Shaping a minibinder against a YhbY family RNA-binding protein

A histidine sits on a helical stretch of the target, beside exposed isoleucine and valine side chains and near loops carrying lysines and prolines. The target is a YhbY family RNA-binding protein from Gammaproteobacteria, possibly one domain of it, and the binder is a helical protein of 92 residues. All structures and binding effects here are model predictions, and experiments might show something different.

Target sequence: MDADSKKKLKARAHALKPVVMIGQAGLTDAVLAEIDIALNVHELIKVKIRAEKTERADIEQEVCAKTGAELVQMIGQIAIFYRMNPKAPAKPKVGRPRNLNKTKRTGPLKQRTINKRGKHSY

Starting binder sequence: SEELKREFKRLLRELYNSLGKEIEEKAEKLREKYDFTMGMYYSFLNMYEEFKKEGYSNEDFKKYLRKVMIYYFKHYLKLRGYDVDNIDFNAQ

The predicted pose of the binder on its target:
């Protein structure tokens, strides 16, 4: 992953809460399954690793190896992982119009396709 | 927020109610573990906060949350060996 993409992921991850905690039992099969599922749903997750510094590095490397995720950042006990999933449920488009029209529908301003809100109503 | 936590618990109960009794009982044992339940909540809390920043309404988020929770729930149960392919989680 290039440096510009990694910078954007770091910024996005800043406000996330950890969704998986790795404790004294280490990186068990159950914990790996939780990480895999969380990556499939969110693509970008925080994992808290309650371990000493060298053990945290080993655990981080094992997560990447076993899940195919990339490490975005490690800060203290927090590891941020990313794995793209093209099959994740798509977000709906934002329902409000651009600044030109904040009322019942998008304006007729040949605004790019993103103003044709019906395109993602499913 | 406490409102989001209540909505999450309500949706989770709906998903469990869609299972047969045998699968439901085994899934309830899995839900009782702190890390699993808290992890699911935190992942959806993270998603809610991102939706707010992007300008989605709470109603749009609730509709999307149901879709994502079904996806998550099916994937989780399949990885644990449960056969959930014949269950219609969208039936209400």
């Amino acid at each position: 992953m290039d440096a510009d993409s990694k910078k954007k992921l770091k910024a996005r991850a800043h406000a996330l809460k950890p969704v998986v905690m790795i404790g004294q039992a280490g990186l068990t099969d159950a914990v790996l399954a939780e990480i895999d599922i969380a990556l499939n749903v969110h693509e970008l997750i925080k994992v808290k690793i309650r371990a000493e510094k060298t053990e945290r590095a080993d655990i981080e490397q094992e997560v990447c190896a076993k899940t195919g995720a990339e490490l975005v950042q490690m800060i203290g006990q927090i590891a941020i992982f990313y794995r793209m999933n093209p099959k994740a449920p798509a977000k709906p488009k934002v329902g409000r119009p651009r600044n030109l029209n904040k009322t019942k529908r998008t304006g007729p301003l040949k605004q790019r396709t993103i103003n044709k809100r019906g395109k993602h109503s499913y | 927020s406490e409102e989001l936590k209540r909505e999450f618990k309500r949706l989770l109960r709906e998903l469990y109610n869609s299972l047969g009794k045998e699968i439901e009982e085994k899934a309830e044992k899995l839900r009782e573990k702190y890390d699993f339940t808290m992890g699911m909540y935190y992942s959806f809390l993270n998603m809610y906060e991102e939706f707010k920043k992007e300008g989605y309404s709470n109603e749009d988020f609730k509709k999307y949350l149901r879709k994502v929770m079904i996806y998550y729930f099916k994937h989780y149960l399949k990885l644990r060996g449960y056969d959930v392919d014949n269950i219609d989680f969208n039936a209400q």

Each design makes one or more swaps in the binder and is compared with the current lead, the best design so far. The starting binder is the first lead, and the model cannot place it reliably on the target.

The first design is Lys67Glu + Val68Ala, in the binder's fourth helix, where neither original residue can yet be assigned a partner. The pair is predicted to be tolerated, ranking about level with the start. The binder's placement stays uncertain, so this says little about either position, and the swaps are not kept.

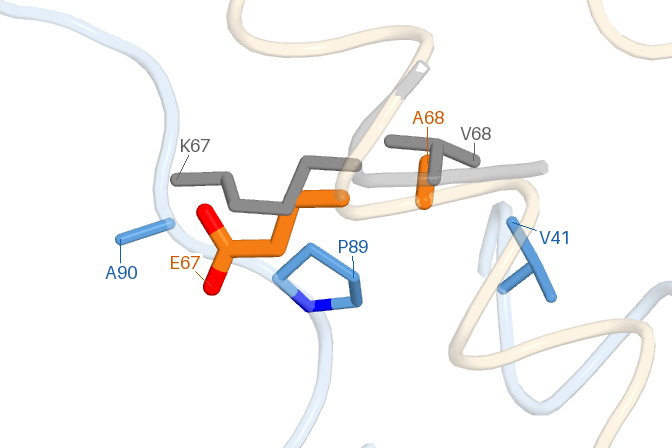
Lys67Glu + Val68Ala near target Val41, Pro89 and Ala90, with old side chains in gray, new ones in orange and target residues in blue. The close-ups each come from a single predicted structure, whose polar contacts are dashed; the text goes by what most predictions agree on, which may be fewer bonds.

Phe73Ala removes an aromatic ring from the same helix, again with no known contacts to lose. The ranking hardly moves. The alanine finds no lasting partner on the target, and the starting binder remains the lead.

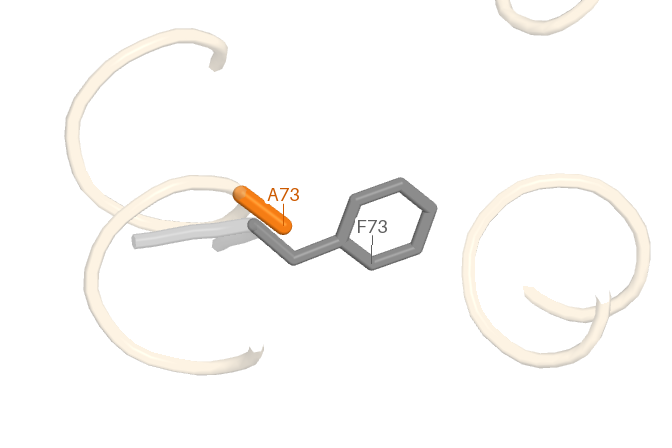
Phe73Ala, with no target residue near enough to draw.

Lys53Arg + His75Ser alters the third and fourth helices, at positions whose contacts are still undefined. This design ranks better and becomes the current lead. Arg53 grazes target Ala15, while Ser75 rests against target Ile37. A small serine may let the helix approach that hydrophobic side chain more closely than histidine does, but the swaps arrive together and neither can take the credit alone.

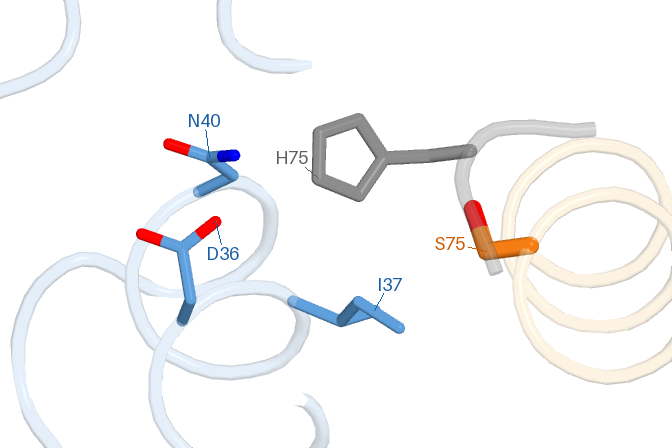
His75Ser beside target Asp36, Ile37 and Asn40.

Tyr71Met replaces a fourth-helix tyrosine that lies against target Asn40 and Val41. By the model, the result is far more likely to bind, and it takes over as lead. Methionine keeps those partners and also reaches target Pro89. Elsewhere, binder Glu50 meets target Lys91 and binder Asp60 meets target Pro92, while binder Leu45 leaves target Lys17. A flexible, nonpolar chain probably fits between the target's helix and its proline-rich loop better than a rigid ring, letting the binder settle against both.

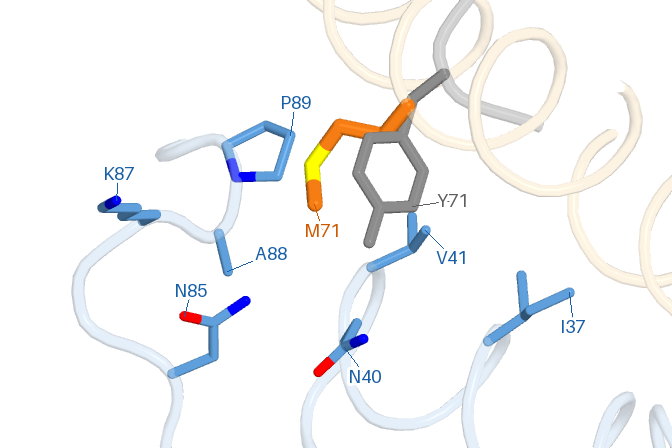
Tyr71Met among target Ile37, Asn40, Val41 and the loop residues around Pro89.

Tyr16Arg changes a first-helix residue that has no regular contact with the target. The swap is predicted to be damaging and is dropped. Arginine makes no lasting contact either, yet the binder sits differently. The contacts do not explain the loss, though the tyrosine may help support the binder's own fold.

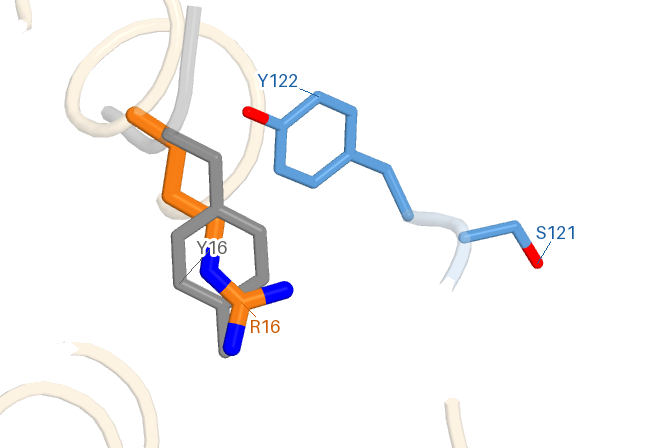
Tyr16Arg near target Ser121 and Tyr122, with the old binder overlaid on the new pose.

Val68Leu lengthens a fourth-helix side chain nestled against target Val41 and Pro89. It ranks far worse than the current lead. Leucine touches the same residues, but the binder moves: its Met47, Glu50 and Asp60 lose target His42, Lys91 and Pro92, respectively. New contacts from binder Phe44 to target His42 and from binder Met71 to target Ala88 do not compensate. The space seems too tight for the extra carbon.

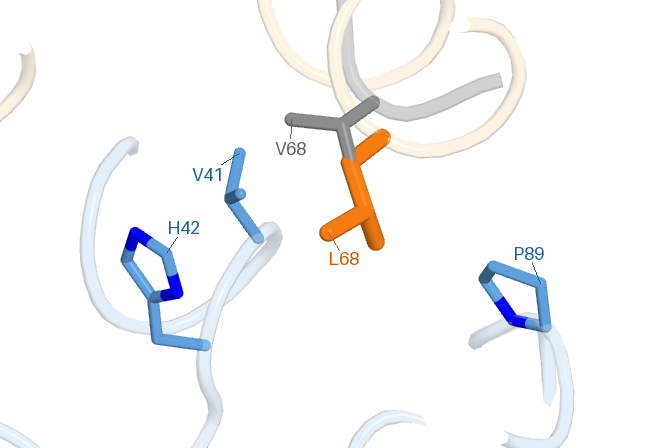
Val68Leu beside target Val41, His42 and Pro89.

Lys21Ser falls in a binder loop, where the lysine has no steady partner on the target. The swap is predicted to be advantageous, and the lead now carries it along with Arg53, Met71 and Ser75. Serine also stays off the target, so the contacts offer no explanation. It might suit the loop's shape, or it might help by removing a positive charge from a binder facing a lysine-rich protein.

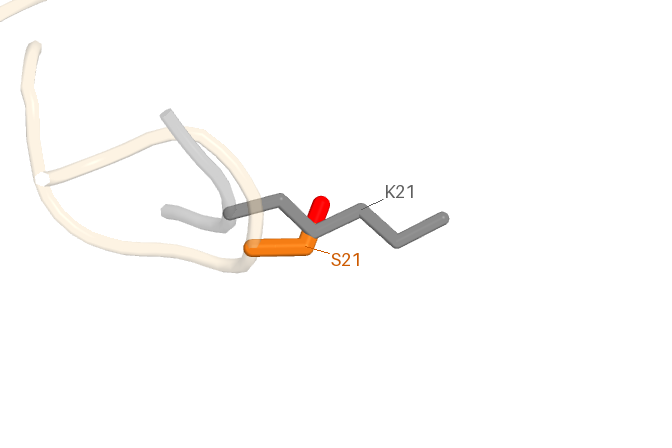
Lys21Ser, with no target residue within drawing range.

Asn17Arg + Val68Leu pairs a first-helix position away from the interface with the valine that touches target Val41 and Pro89. The model rates this design much less likely to bind. Arg17 gains no partner, and Leu68 keeps the valine's. Binder Tyr64 picks up target Pro92, but binder Met71 loses target Asn40, and binder Tyr76 loses its hydrogen bond and packing with target Glu34. Leucine is the likelier cause given its earlier result, although the arginine's share is unknown.

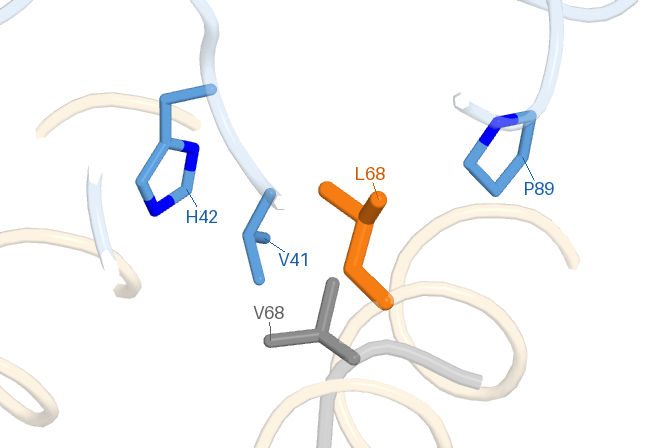
Val68Leu with target Val41, His42 and Pro89 around it.

Glu50Gln acts on the third helix, where the glutamate forms a salt bridge with target Lys91. The predicted damage is large. Glutamine only brushes the lysine. Because the two side chains are almost the same size and shape, this is a fairly clean comparison, and it suggests that the negative charge is what matters here.

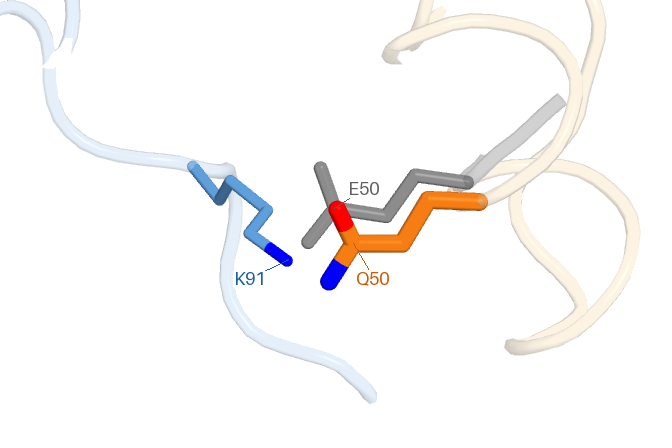
Glu50Gln facing target Lys91.

Tyr56Arg + Tyr76Val replaces tyrosines at opposite ends of the interface. Tyr56, in a binder loop, lies along target Pro92 and Val94 and hydrogen-bonds to the Pro92 backbone. Tyr76, in the fourth helix, touches target Glu34 and Ile37 and hydrogen-bonds to the glutamate. The design ranks worse and is set aside.

Arg56 retains the backbone bond and the Val94 contact, but gives up packing against Pro92 and brings positive charge close to target Lys91. Val76 scarcely reaches Ile37 and cannot make the bond to Glu34. The binder also repositions, its Tyr72 losing target His42 as its Tyr42 and Tyr64 gain target Val19 and Pro92. Charge repulsion and the shorter side chain are both plausible causes, and this design cannot separate them.

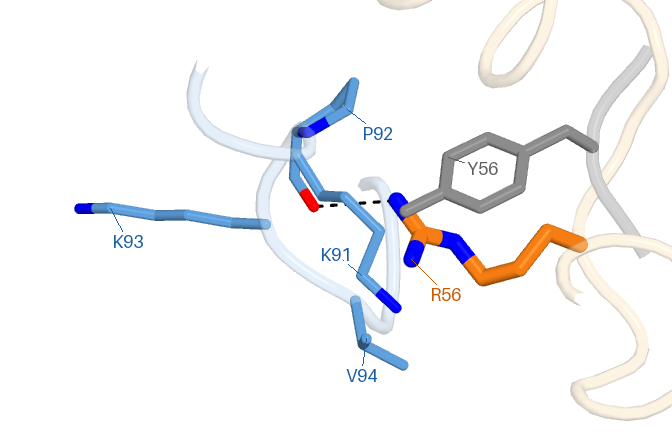
Tyr56Arg alongside target Lys91, Pro92, Lys93 and Val94.

Leu30Ile + Met47Glu combines a second-helix leucine that stays off the target with a third-helix methionine that leans on target His42. Together they are predicted to be strongly damaging. Ile30 remains out of contact, while Glu47 hydrogen-bonds to His42 and forms a salt bridge with target Lys91. Binder Glu24 also pairs with target Lys17, but binder Phe51 and Glu54 lose their hold on Lys91, amid other rearrangements. The new glutamate may draw the lysine away from its existing partners, or the isoleucine may disturb the fold. Either way, new polar contacts do not guarantee a better ranking.

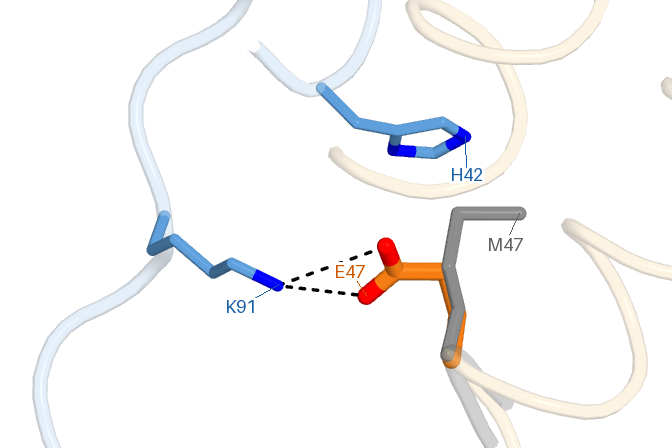
Met47Glu near target His42 and Lys91.

Gly39Ala + Asn46Lys lies within the third helix. The glycine just skims target Val19, and the asparagine sits against target Leu16 and Lys17, hydrogen-bonding to the Lys17 backbone. This pair ranks far below the current lead. Ala39 has no lasting contact, and Lys46 touches only Lys17, without the hydrogen bond. Binder Ser43 loses its bond to target His42, and binder Met71 trades target Asn40 for Lys87. Replacing a short backbone-binding amide with a positive chain beside a lysine looks unfavorable, but the added methyl at position 39 could contribute too.

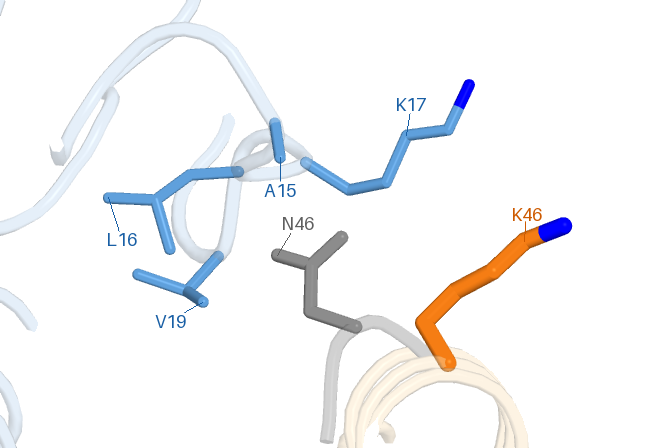
Asn46Lys next to target Ala15, Leu16, Lys17 and Val19.

Lys9Arg exchanges one positive side chain for another in the first helix, where the lysine does not engage the target. It is predicted to be tolerated, with essentially no change in rank. Arginine stays clear of the target as well, which fits a conservative swap outside the interface. The lead keeps its lysine.

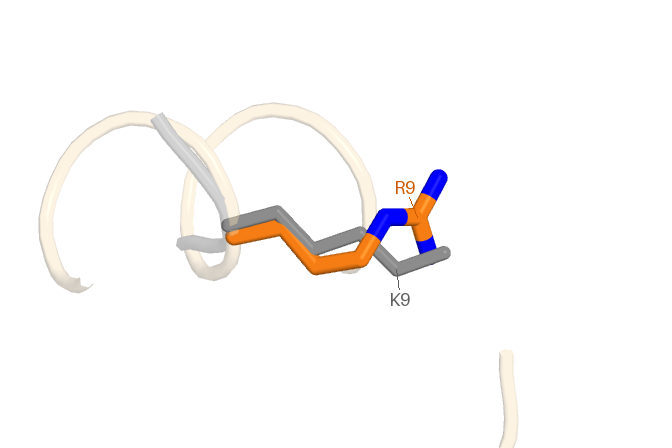
Lys9Arg, with no target residue close enough to show.

Val68Leu now appears alone on the lead that carries Ser21, with the valine still against target Val41 and Pro89. By the model, binding becomes far less likely. Leucine keeps these neighbors, but the binder is displaced. Its Tyr72 loses target Val41 and His42, including the hydrogen bond to the histidine, while its Met40 moves against target Ala38, Val41 and His42. Different contacts break in each design containing this leucine, which suggests that crowding at one spot strains the whole interface.

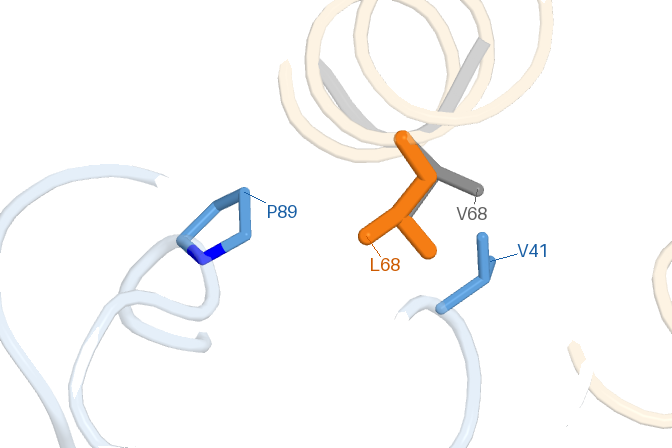
Val68Leu by target Val41 and Pro89, with the old binder superimposed on the new pose.

Phe36Val shrinks a residue in the binder loop before the third helix, where the ring has no persistent target contact. The design ranks much worse. Valine has no such contact either, so the interface does not account for the result. The phenylalanine may brace the binder internally and hold that helix in position.

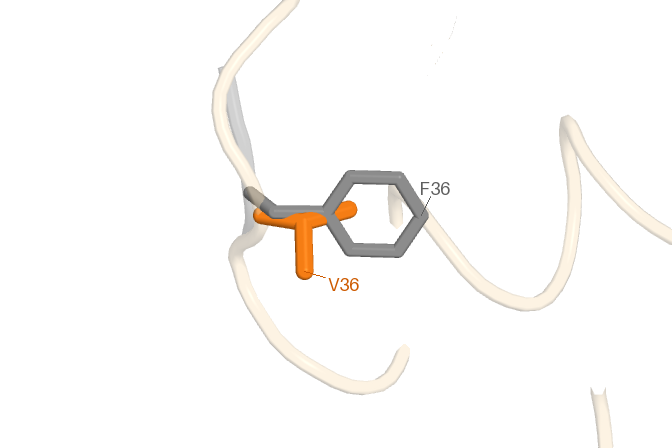
Phe36Val, with the old binder overlaid on the new pose and no target residue near enough to draw.

Tyr42Val replaces a third-helix tyrosine that rests on target Lys17. The swap is predicted to be tolerated, ranking about even, and is not carried forward. Valine still touches Lys17 and adds target Val19. A modest nonpolar surface appears to be enough here, with no evident need for the ring or its hydroxyl.

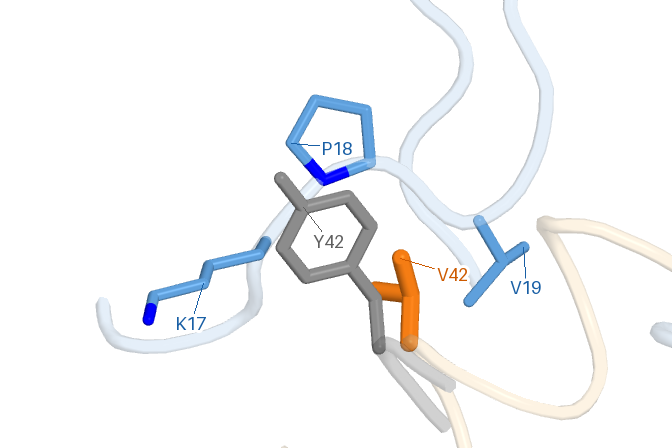
Tyr42Val against target Lys17, Pro18 and Val19.

Met71Ile changes the fourth-helix methionine that spans target Asn40, Val41 and Pro89. It ranks worse, and methionine stays. Isoleucine holds Val41 and Pro89 but misses Asn40. As the binder adjusts, its Tyr72 stops packing against target His42 and its Leu79 leaves target Ile37. Since methionine outranks both tyrosine and isoleucine, the position probably rewards a long, flexible, unbranched chain, beyond simple hydrophobicity.

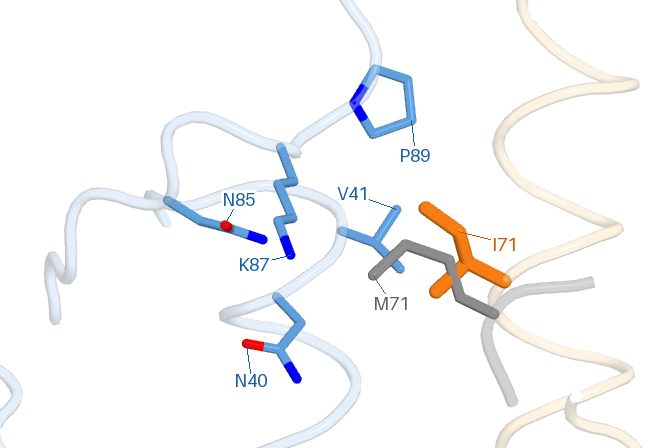
Met71Ile among target Asn40, Val41, Asn85, Lys87 and Pro89.

The best design overall carries Lys21Ser + Lys53Arg + Tyr71Met + His75Ser. It ranks far better than the start, and the model places it on the target with confidence.

Final binder sequence: SEELKREFKRLLRELYNSLGSEIEEKAEKLREKYDFTMGMYYSFLNMYEEFKREGYSNEDFKKYLRKVMIMYFKSYLKLRGYDVDNIDFNAQ

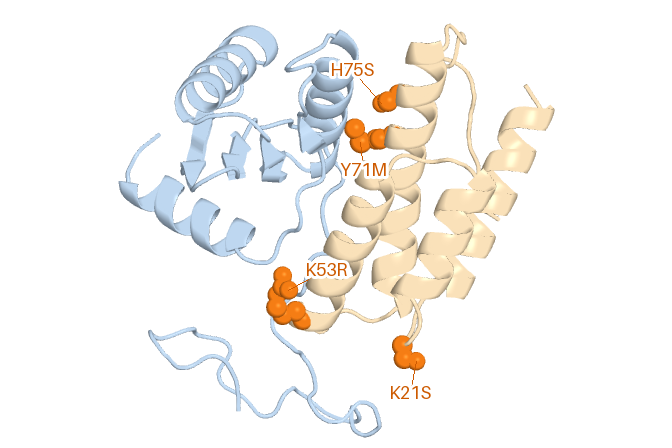
The final complex, with the target in pale blue, the binder in pale orange and side chains that differ from the start as orange spheres.

For this target, the predictions favor a binder helix fitted closely against target Ile37, Val41 and Pro89, with a compact valine at binder position 68 and a flexible methionine at 71. Binder Ser75, Tyr76 and Leu79 cover Ile37, and Tyr76 also hydrogen-bonds to target Glu34. Target His42 takes hydrogen bonds from binder Ser43 and Tyr72 and nonpolar contact from Met47, while binder Asn46 bonds to the backbone of target Lys17. These roles rest on the modelled structure and on paired swaps, so they are less certain than those of positions 68 and 71.

At target Lys91, the predictions favor negative charge, most clearly from binder Glu50, with Glu54 alongside and Phe51, Tyr56 and Tyr64 lining the surrounding loop. They disfavor leucine at binder position 68, tyrosine or isoleucine at 71, a neutral amide at 50 and, more tentatively, positive side chains at 46 and 56 beside the target's lysines. Binder position 42 accepts either tyrosine or valine. Away from the interface, the predictions favor serine at 21 and keeping the aromatic rings of Tyr16 and Phe36, even though none of these holds the target directly.